The starting design is a nanobody directed at a TerB family tellurite resistance protein from Spirosoma, whose sequence here may be a single domain.

Target sequence: MYSPEISLGFGSIVYALSKLDGHVQKEETQIAQFLLSEGPHSALALSGYFLRESVQESAEDAYAFGMRRLIDKRAELTERTKRRFVTILLRVARSHEGMSPAELLFIRTFWRDIQPL

Starting nanobody: QVQLQESGGGLVQPGGSLRLSCAASGRTLFNPSMGWFRQAPGKGREFVASIDSDGSSTDYTDSVKGRFTISRDNAKNTMYLQMNNLKPEDTATYYCARYYGFLFSRNPNNIAHWGQGTQVTVSS

Here is the predicted structure of the unmutated complex.
């Protein structure tokens, strides 16, 4: 079970994916809320997402915040957790009209960014 | 604490070459994505090049493509920028940068740590 900081950071990563095209769709927020509610420290994960959505934070800043949290607590990231994170991102990206090339690149690059952690 | 130390700057004639190095020190249990930015007098820092953690992906600003090559040696915790065919407009302070991640590597807000900078001057 990983610390609340990782949940907060991952919520921010999910938001960054949703914000990638500049606009967060309602379908994306509904799926993100469902999936983040199933994880540890769900209140913090949801805060990581919805506080950023409320202030329209950029995808770039949200990604940096999220990655900072994951890096700071990297000893807690198991290979199972890393795979679960990517699975959640794939499910959010496929929630409407299928996955765009930008979303695929995001998820592929995120996977590479967390591999050395 | 991670610290970044640049070296290899100097004065060079147009058409010349320089190789910049950036040595990372401190506790490094992983190899983060890194990059180079530069700042000419009176201007903001601009992206030059980036490289991901294992060196398999790189990115370059258009004005340096074909002239500059970013590389890394993870065994030495060092990143390099080989600069060939230097031009006066390449004159700047060059900063080594460590990213939170390779995604969005052109955005300076994605920089976790900056080096102190090394001066490159291209002048006849």

Residues are numbered sequentially along each chain, not by an antibody scheme. All structures and outcomes are computational predictions, so each effect on binding is a model's best guess, not a measured result.

The nanobody sits on a mostly helical face of the target, using all three binding loops. In CDR1, F30 rests against the target's I71, R74, P116 and L117. In CDR2, D52 and D54 form salt bridges with the target's R112, and S56 hydrogen bonds to it. In CDR3, Y100 lies against the target's A64 and R68, with a hydrogen bond to the latter, while F102, L103 and F104 cover target residues including Y63, F106 and T109.

Each variant is built on and compared with the baseline, the best design so far.

## Variant 1

What does N109->D/N110->E in CDR3 do?

Result: It ranks far worse. Both asparagines sit at the fringe of the interface, N109 grazing the target's D61 and A64, and N110 grazing A64. The variant has no reliable docking position. Added negative charge near the acidic D61 may be repelled, though the substitutions cannot be judged separately.

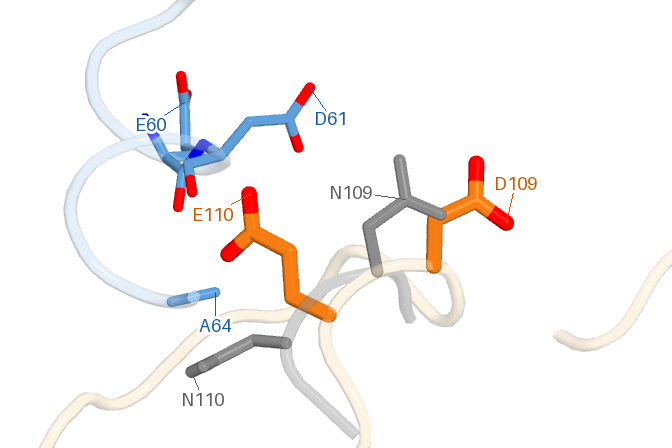
N109->D/N110->E is overlaid on the baseline's pose near target E60, D61 and A64, with old side chains gray, new ones orange and target residues blue. Here and below, any dashes link polar atoms that lie close in one sampled model; the text goes by what most predictions agree on, which may be fewer bonds.

## Variant 2

How does Y100->R in CDR3 fare?

Result: It underperforms badly in silico. Y100 lies against the target's A64 and R68 and hydrogen bonds to R68, whereas with arginine the model cannot place the nanobody confidently. The substitution removes a flat ring and brings a positive charge toward another, and either could explain the loss.

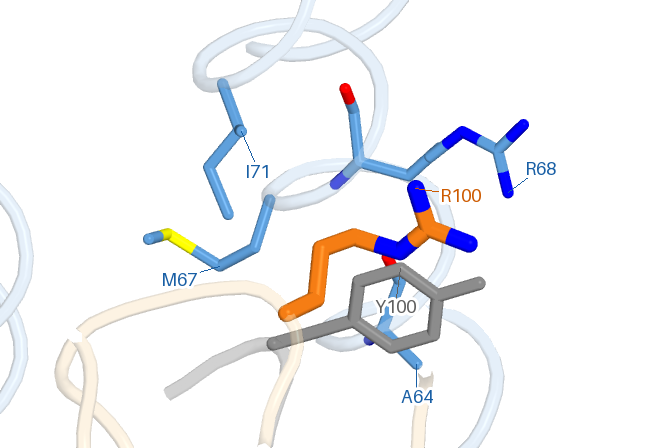
Y100->R is overlaid on the baseline's pose beside target A64, M67, R68 and I71.

## Variant 3

What is the effect of Y100->F?

Result: It scores below the baseline, though less severely than arginine does. Phenylalanine keeps the ring but lacks the hydroxyl, and the pose becomes uncertain. This suggests that tyrosine's polar tip is useful near the target's R68, with the ring providing only part of what is needed.

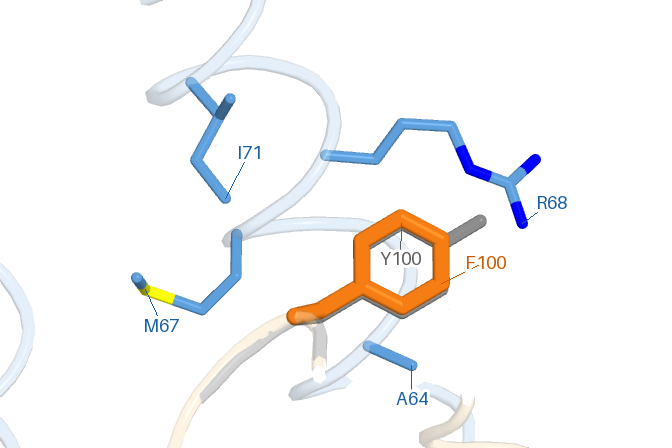
Y100->F is shown with target A64, M67, R68 and I71.

## Variant 4

What follows from D52->N/L103->T, in CDR2 and CDR3?

Result: The pair is predicted to diminish binding sharply. In the baseline, D52 pairs with the target's R112, while L103 nestles against target Y63, F106 and T109 and makes a backbone hydrogen bond to D113. No dependable pose remains. Asparagine gives up the charge and threonine offers less hydrophobic surface, so either could be responsible.

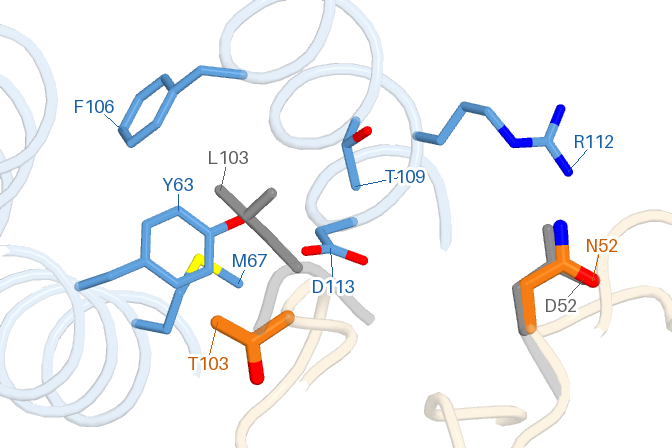
D52->N/L103->T is overlaid on the baseline's pose among target Y63, F106, T109, R112 and D113.

## Variant 5

How does D52->S/F104->W compare with the baseline?

Result: It ranks much worse, and the model finds no convincing placement. Serine cannot reproduce D52's salt bridge with the target's R112. Tryptophan may also be too bulky where F104 meets target L20, A59, E60, Y63 and F106, but its own effect is unknown.

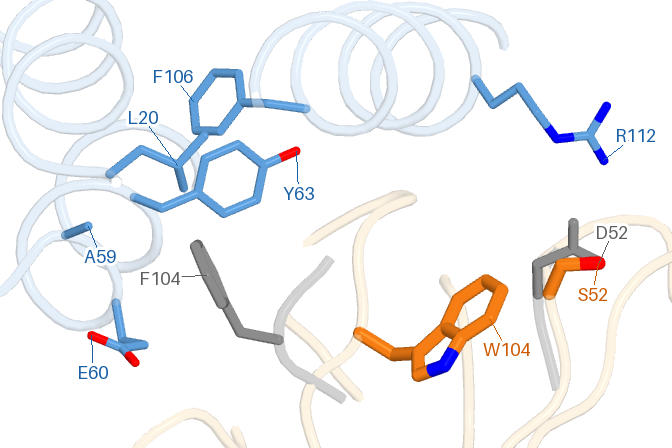
D52->S/F104->W is overlaid on the baseline's pose with target L20, A59, E60, Y63, F106 and R112.

## Variant 6

What happens with N109->Q in CDR3?

Result: It is predicted to be very harmful. N109 only brushes the target's D61 and A64, yet lengthening it by one carbon leaves the docking unresolved. The contacts do not explain this. Since glutamine is neutral, repulsion cannot cover both substitutions tried here, and asparagine may instead help shape the loop.

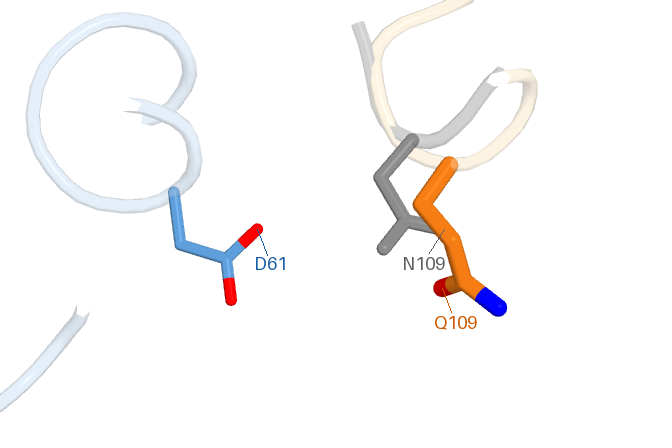
N109->Q is overlaid on the baseline's pose next to target D61.

## Variant 7

What does D52->N do on its own?

Result: It scores far below the baseline. Asparagine is about the size of aspartate but cannot form its salt bridge with the target's R112, and the nanobody no longer settles into a credible pose. The negative charge therefore appears important. Its removal could account for variants 4 and 5, leaving the effects of L103->T and F104->W open.

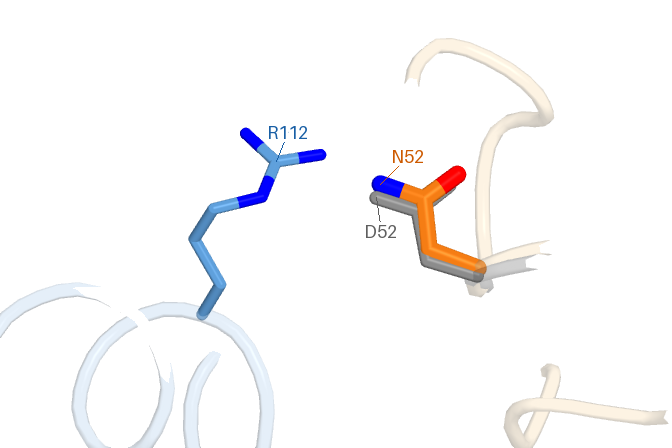
D52->N is overlaid on the baseline's pose next to target R112.

## Variant 8

What comes of S56->W/F102->N, in CDR2 and CDR3?

Result: The pair outperforms the starting design in silico and becomes the baseline. F102 lay against the target's T109 and made a backbone hydrogen bond to D113. N102 keeps that bond and also reaches D113 through its side chain, an amide being a natural partner for a carboxylate. W56 gives up serine's hydrogen bond to the target's R112 and has no consistent target contact.

The rest of the interface adjusts. The nanobody's S53 now hydrogen bonds to target R112, and its N110 hydrogen bonds to target D61 and rests on A64. Meanwhile Y100 loses its hydrogen bond to target R68, L103 leaves target T109, and F104 leaves target L20. The new polar contacts plausibly outweigh these losses, but neither substitution can be credited alone.

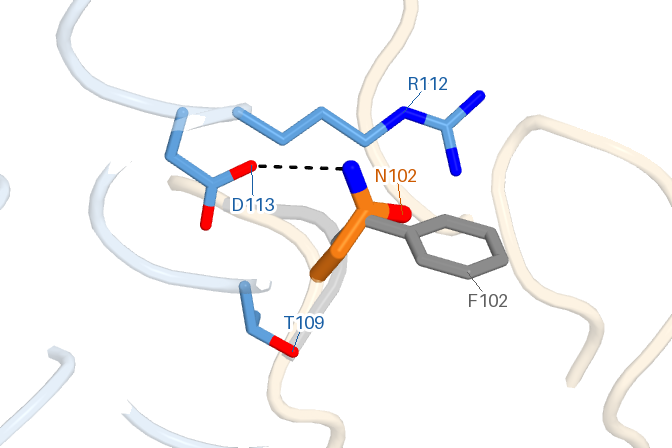
F102->N is shown with target T109, R112 and D113.

## Variant 9

How does L103->F/N110->D in CDR3 fare?

Result: It falls far below the new baseline. L103 fits against the target's E60, Y63 and F106, and N110 hydrogen bonds to target D61, but the variant cannot be docked with confidence. Aspartate would set one negative charge against another, echoing variant 1, and phenylalanine may crowd leucine's space. The two effects cannot be separated.

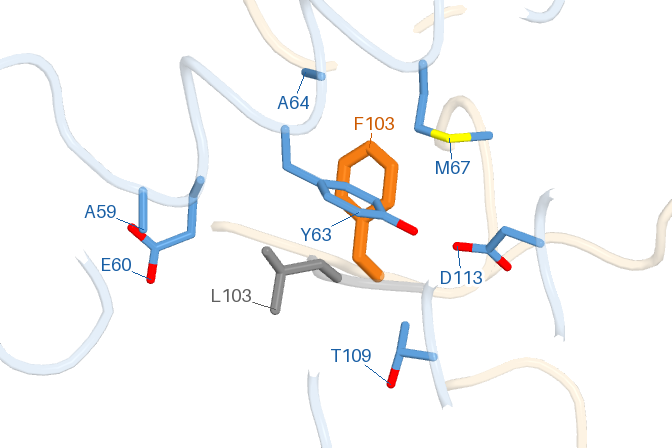
L103->F/N110->D is overlaid on the baseline's pose near target E60, Y63, A64, M67, T109 and D113.

## Variant 10

What is the effect of N107->G in CDR3?

Result: The model predicts that it greatly diminishes binding. N107 hydrogen bonds to the target's D61 in the baseline, and with glycine no clear pose emerges. Glycine has no side chain to offer D61 and also makes the loop more flexible, so both changes may contribute.

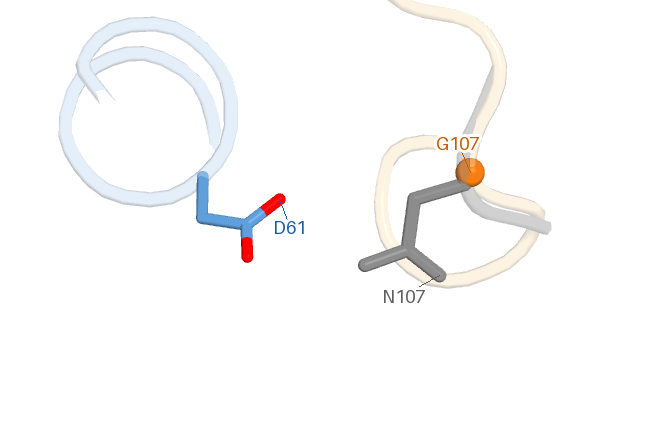
N107->G is overlaid on the baseline's pose next to target D61.

## Variant 11

What does L29->R in CDR1 do?

Result: It ranks better and is carried forward, joining W56 and N102 in the baseline. L29 only skims the target's R74 and P116. R29 lies against P116 and hydrogen bonds to its backbone, while the neighboring F30 shifts from target P116 to D113. Arginine's length and hydrogen bond donors probably let it engage a backbone carbonyl that leucine cannot use.

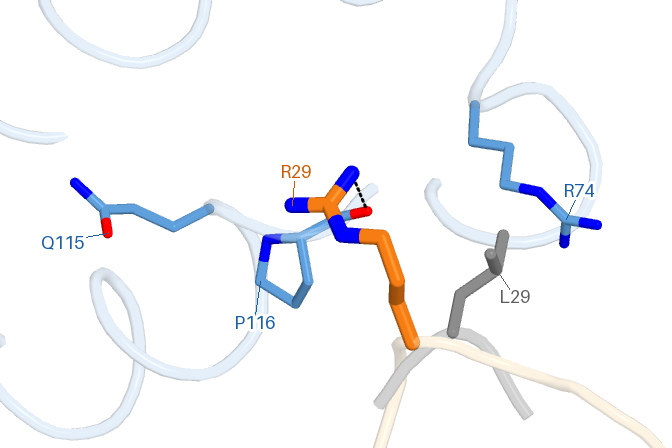
L29->R is shown with target R74, Q115 and P116.

## Variant 12

How does N102->Y in CDR3 compare?

Result: It underperforms by a wide margin in silico. N102 rests against the target's R112 and hydrogen bonds to D113 through both backbone and side chain, whereas the tyrosine variant has no trustworthy pose. A compact amide seems to suit the present arrangement. Rings are not excluded in every setting, since the starting design docks with phenylalanine here.

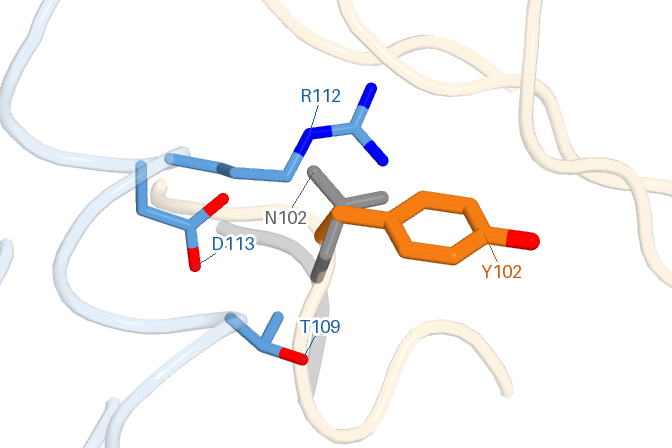
N102->Y is shown with target T109, R112 and D113.

## Variant 13

What follows from Y100->L/N102->W in CDR3?

Result: Together they are predicted to be highly harmful, and the placement becomes doubtful. Leucine removes the ring that now spans the target's A64, R68 and I71. Tryptophan replaces the small amide bonded to target D113 with a large ring. Either substitution could cause the drop.

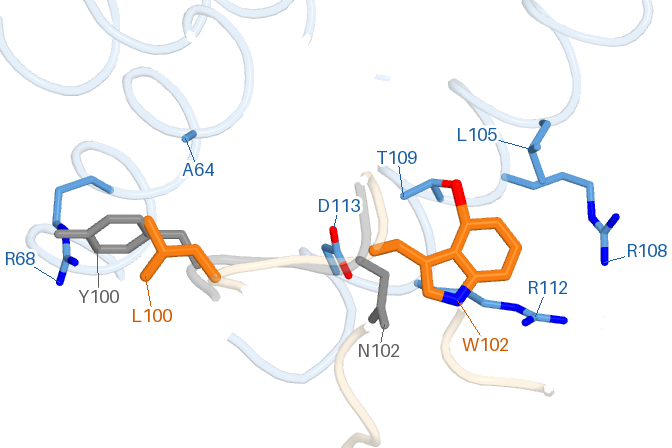
Y100->L/N102->W is shown with target A64, R68, T109, R112 and D113.

## Variant 14

What happens with R29->T/G101->N, in CDR1 and CDR3?

Result: The variant ranks far worse and yields no reliable pose. Threonine is probably too short to keep R29's hydrogen bond to the target's P116 backbone. G101 makes only glancing contact with target Y63 and D113, but a side chain there might crowd them or strain the loop. Neither substitution is tested alone.

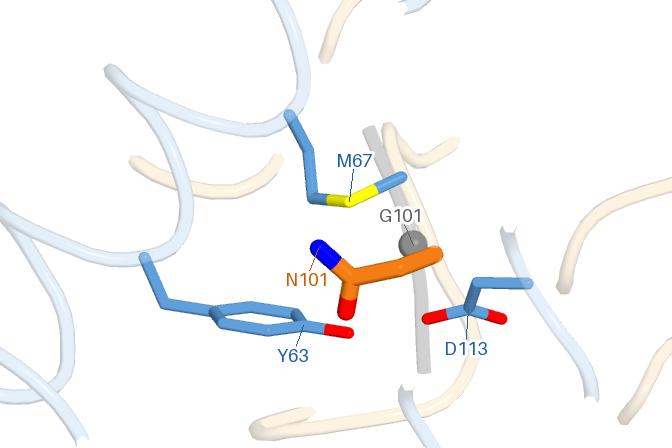
G101->N is shown with target Y63, M67 and D113.

## Variant 15

What does Y100->L do on its own?

Result: It scores far below the baseline. Tyrosine's contact with the target's A64, R68 and I71 gives way to an uncertain pose, so this substitution could account for variant 13 without N102->W. Y100 no longer hydrogen bonds to R68 in this baseline, which suggests that its broad ring and reach matter in themselves.

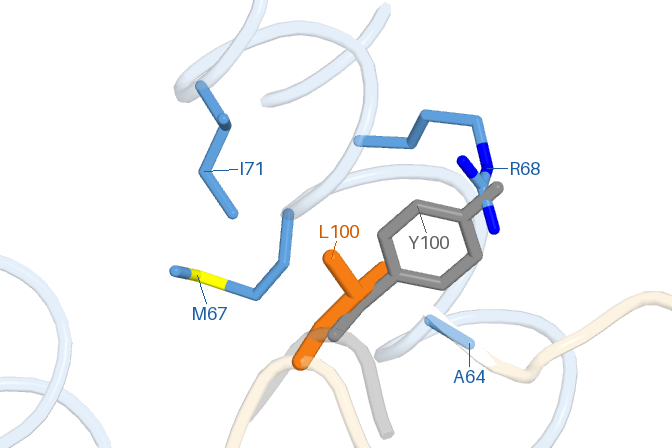
Y100->L is shown with target A64, M67, R68 and I71.

## Variant 16

How does F30->L in CDR1 fare?

Result: It ranks worse, although the nanobody still docks. F30 lies against the target's I71, D113 and L117. L30 keeps L117 and picks up P116, but loses I71 and D113. The smaller side chain apparently cannot span the patch between the helices and the terminal loop.

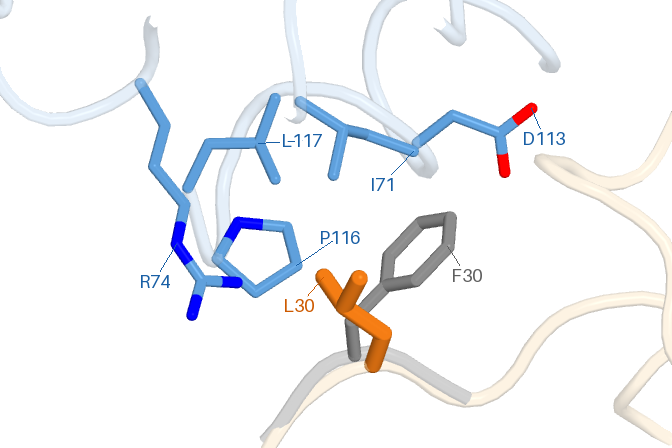
F30->L is shown with target I71, R74, D113, P116 and L117.

## The final design

The best design overall is variant 11, which carries L29->R/S56->W/F102->N. It ranks far better than the starting design, and its predicted interface is moderately confident.

Final nanobody: QVQLQESGGGLVQPGGSLRLSCAASGRTRFNPSMGWFRQAPGKGREFVASIDSDGWSTDYTDSVKGRFTISRDNAKNTMYLQMNNLKPEDTATYYCARYYGNLFSRNPNNIAHWGQGTQVTVSS

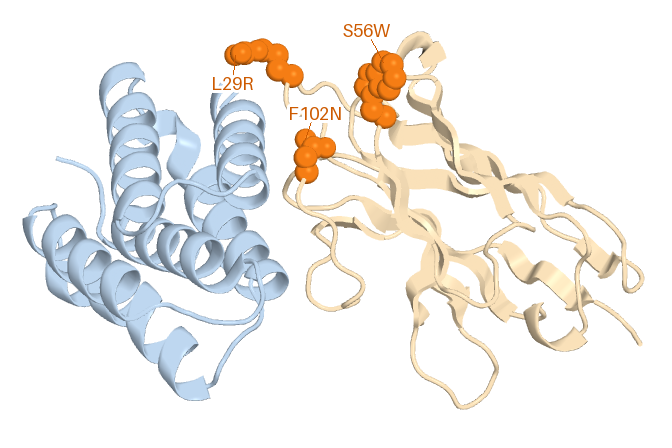
The final complex has the target in pale blue and the nanobody in pale orange, with side chains that differ from the start as orange spheres.

## What this target wants

The predictions favor acidic side chains facing the target's R112, supplied by the nanobody's D52 and D54, though only D52 is tested. Opposite the target's acidic residues they favor neutral amides: N102 at D113, and N107 and N110 at D61. The support for N102 comes with W56 present, whose own contribution is unknown.

For packing, the model prefers aromatic rings: Y100 across the target's A64, R68 and I71, and F30 across target I71, D113 and L117. At nanobody position 29 it prefers a long hydrogen bond donor, arginine, reaching the target's P116 backbone. The nanobody's L103 rests on target E60 and Y63, and its S105 on E60, but neither is tested alone.

The predictions argue against neutralizing the nanobody's D52, replacing Y100, shrinking F30, removing N107's side chain or putting tyrosine at 102. They also caution against lengthening N109, despite its faint contact. Less certainly, since the evidence comes from paired substitutions, they disfavor acidic side chains near the target's D61.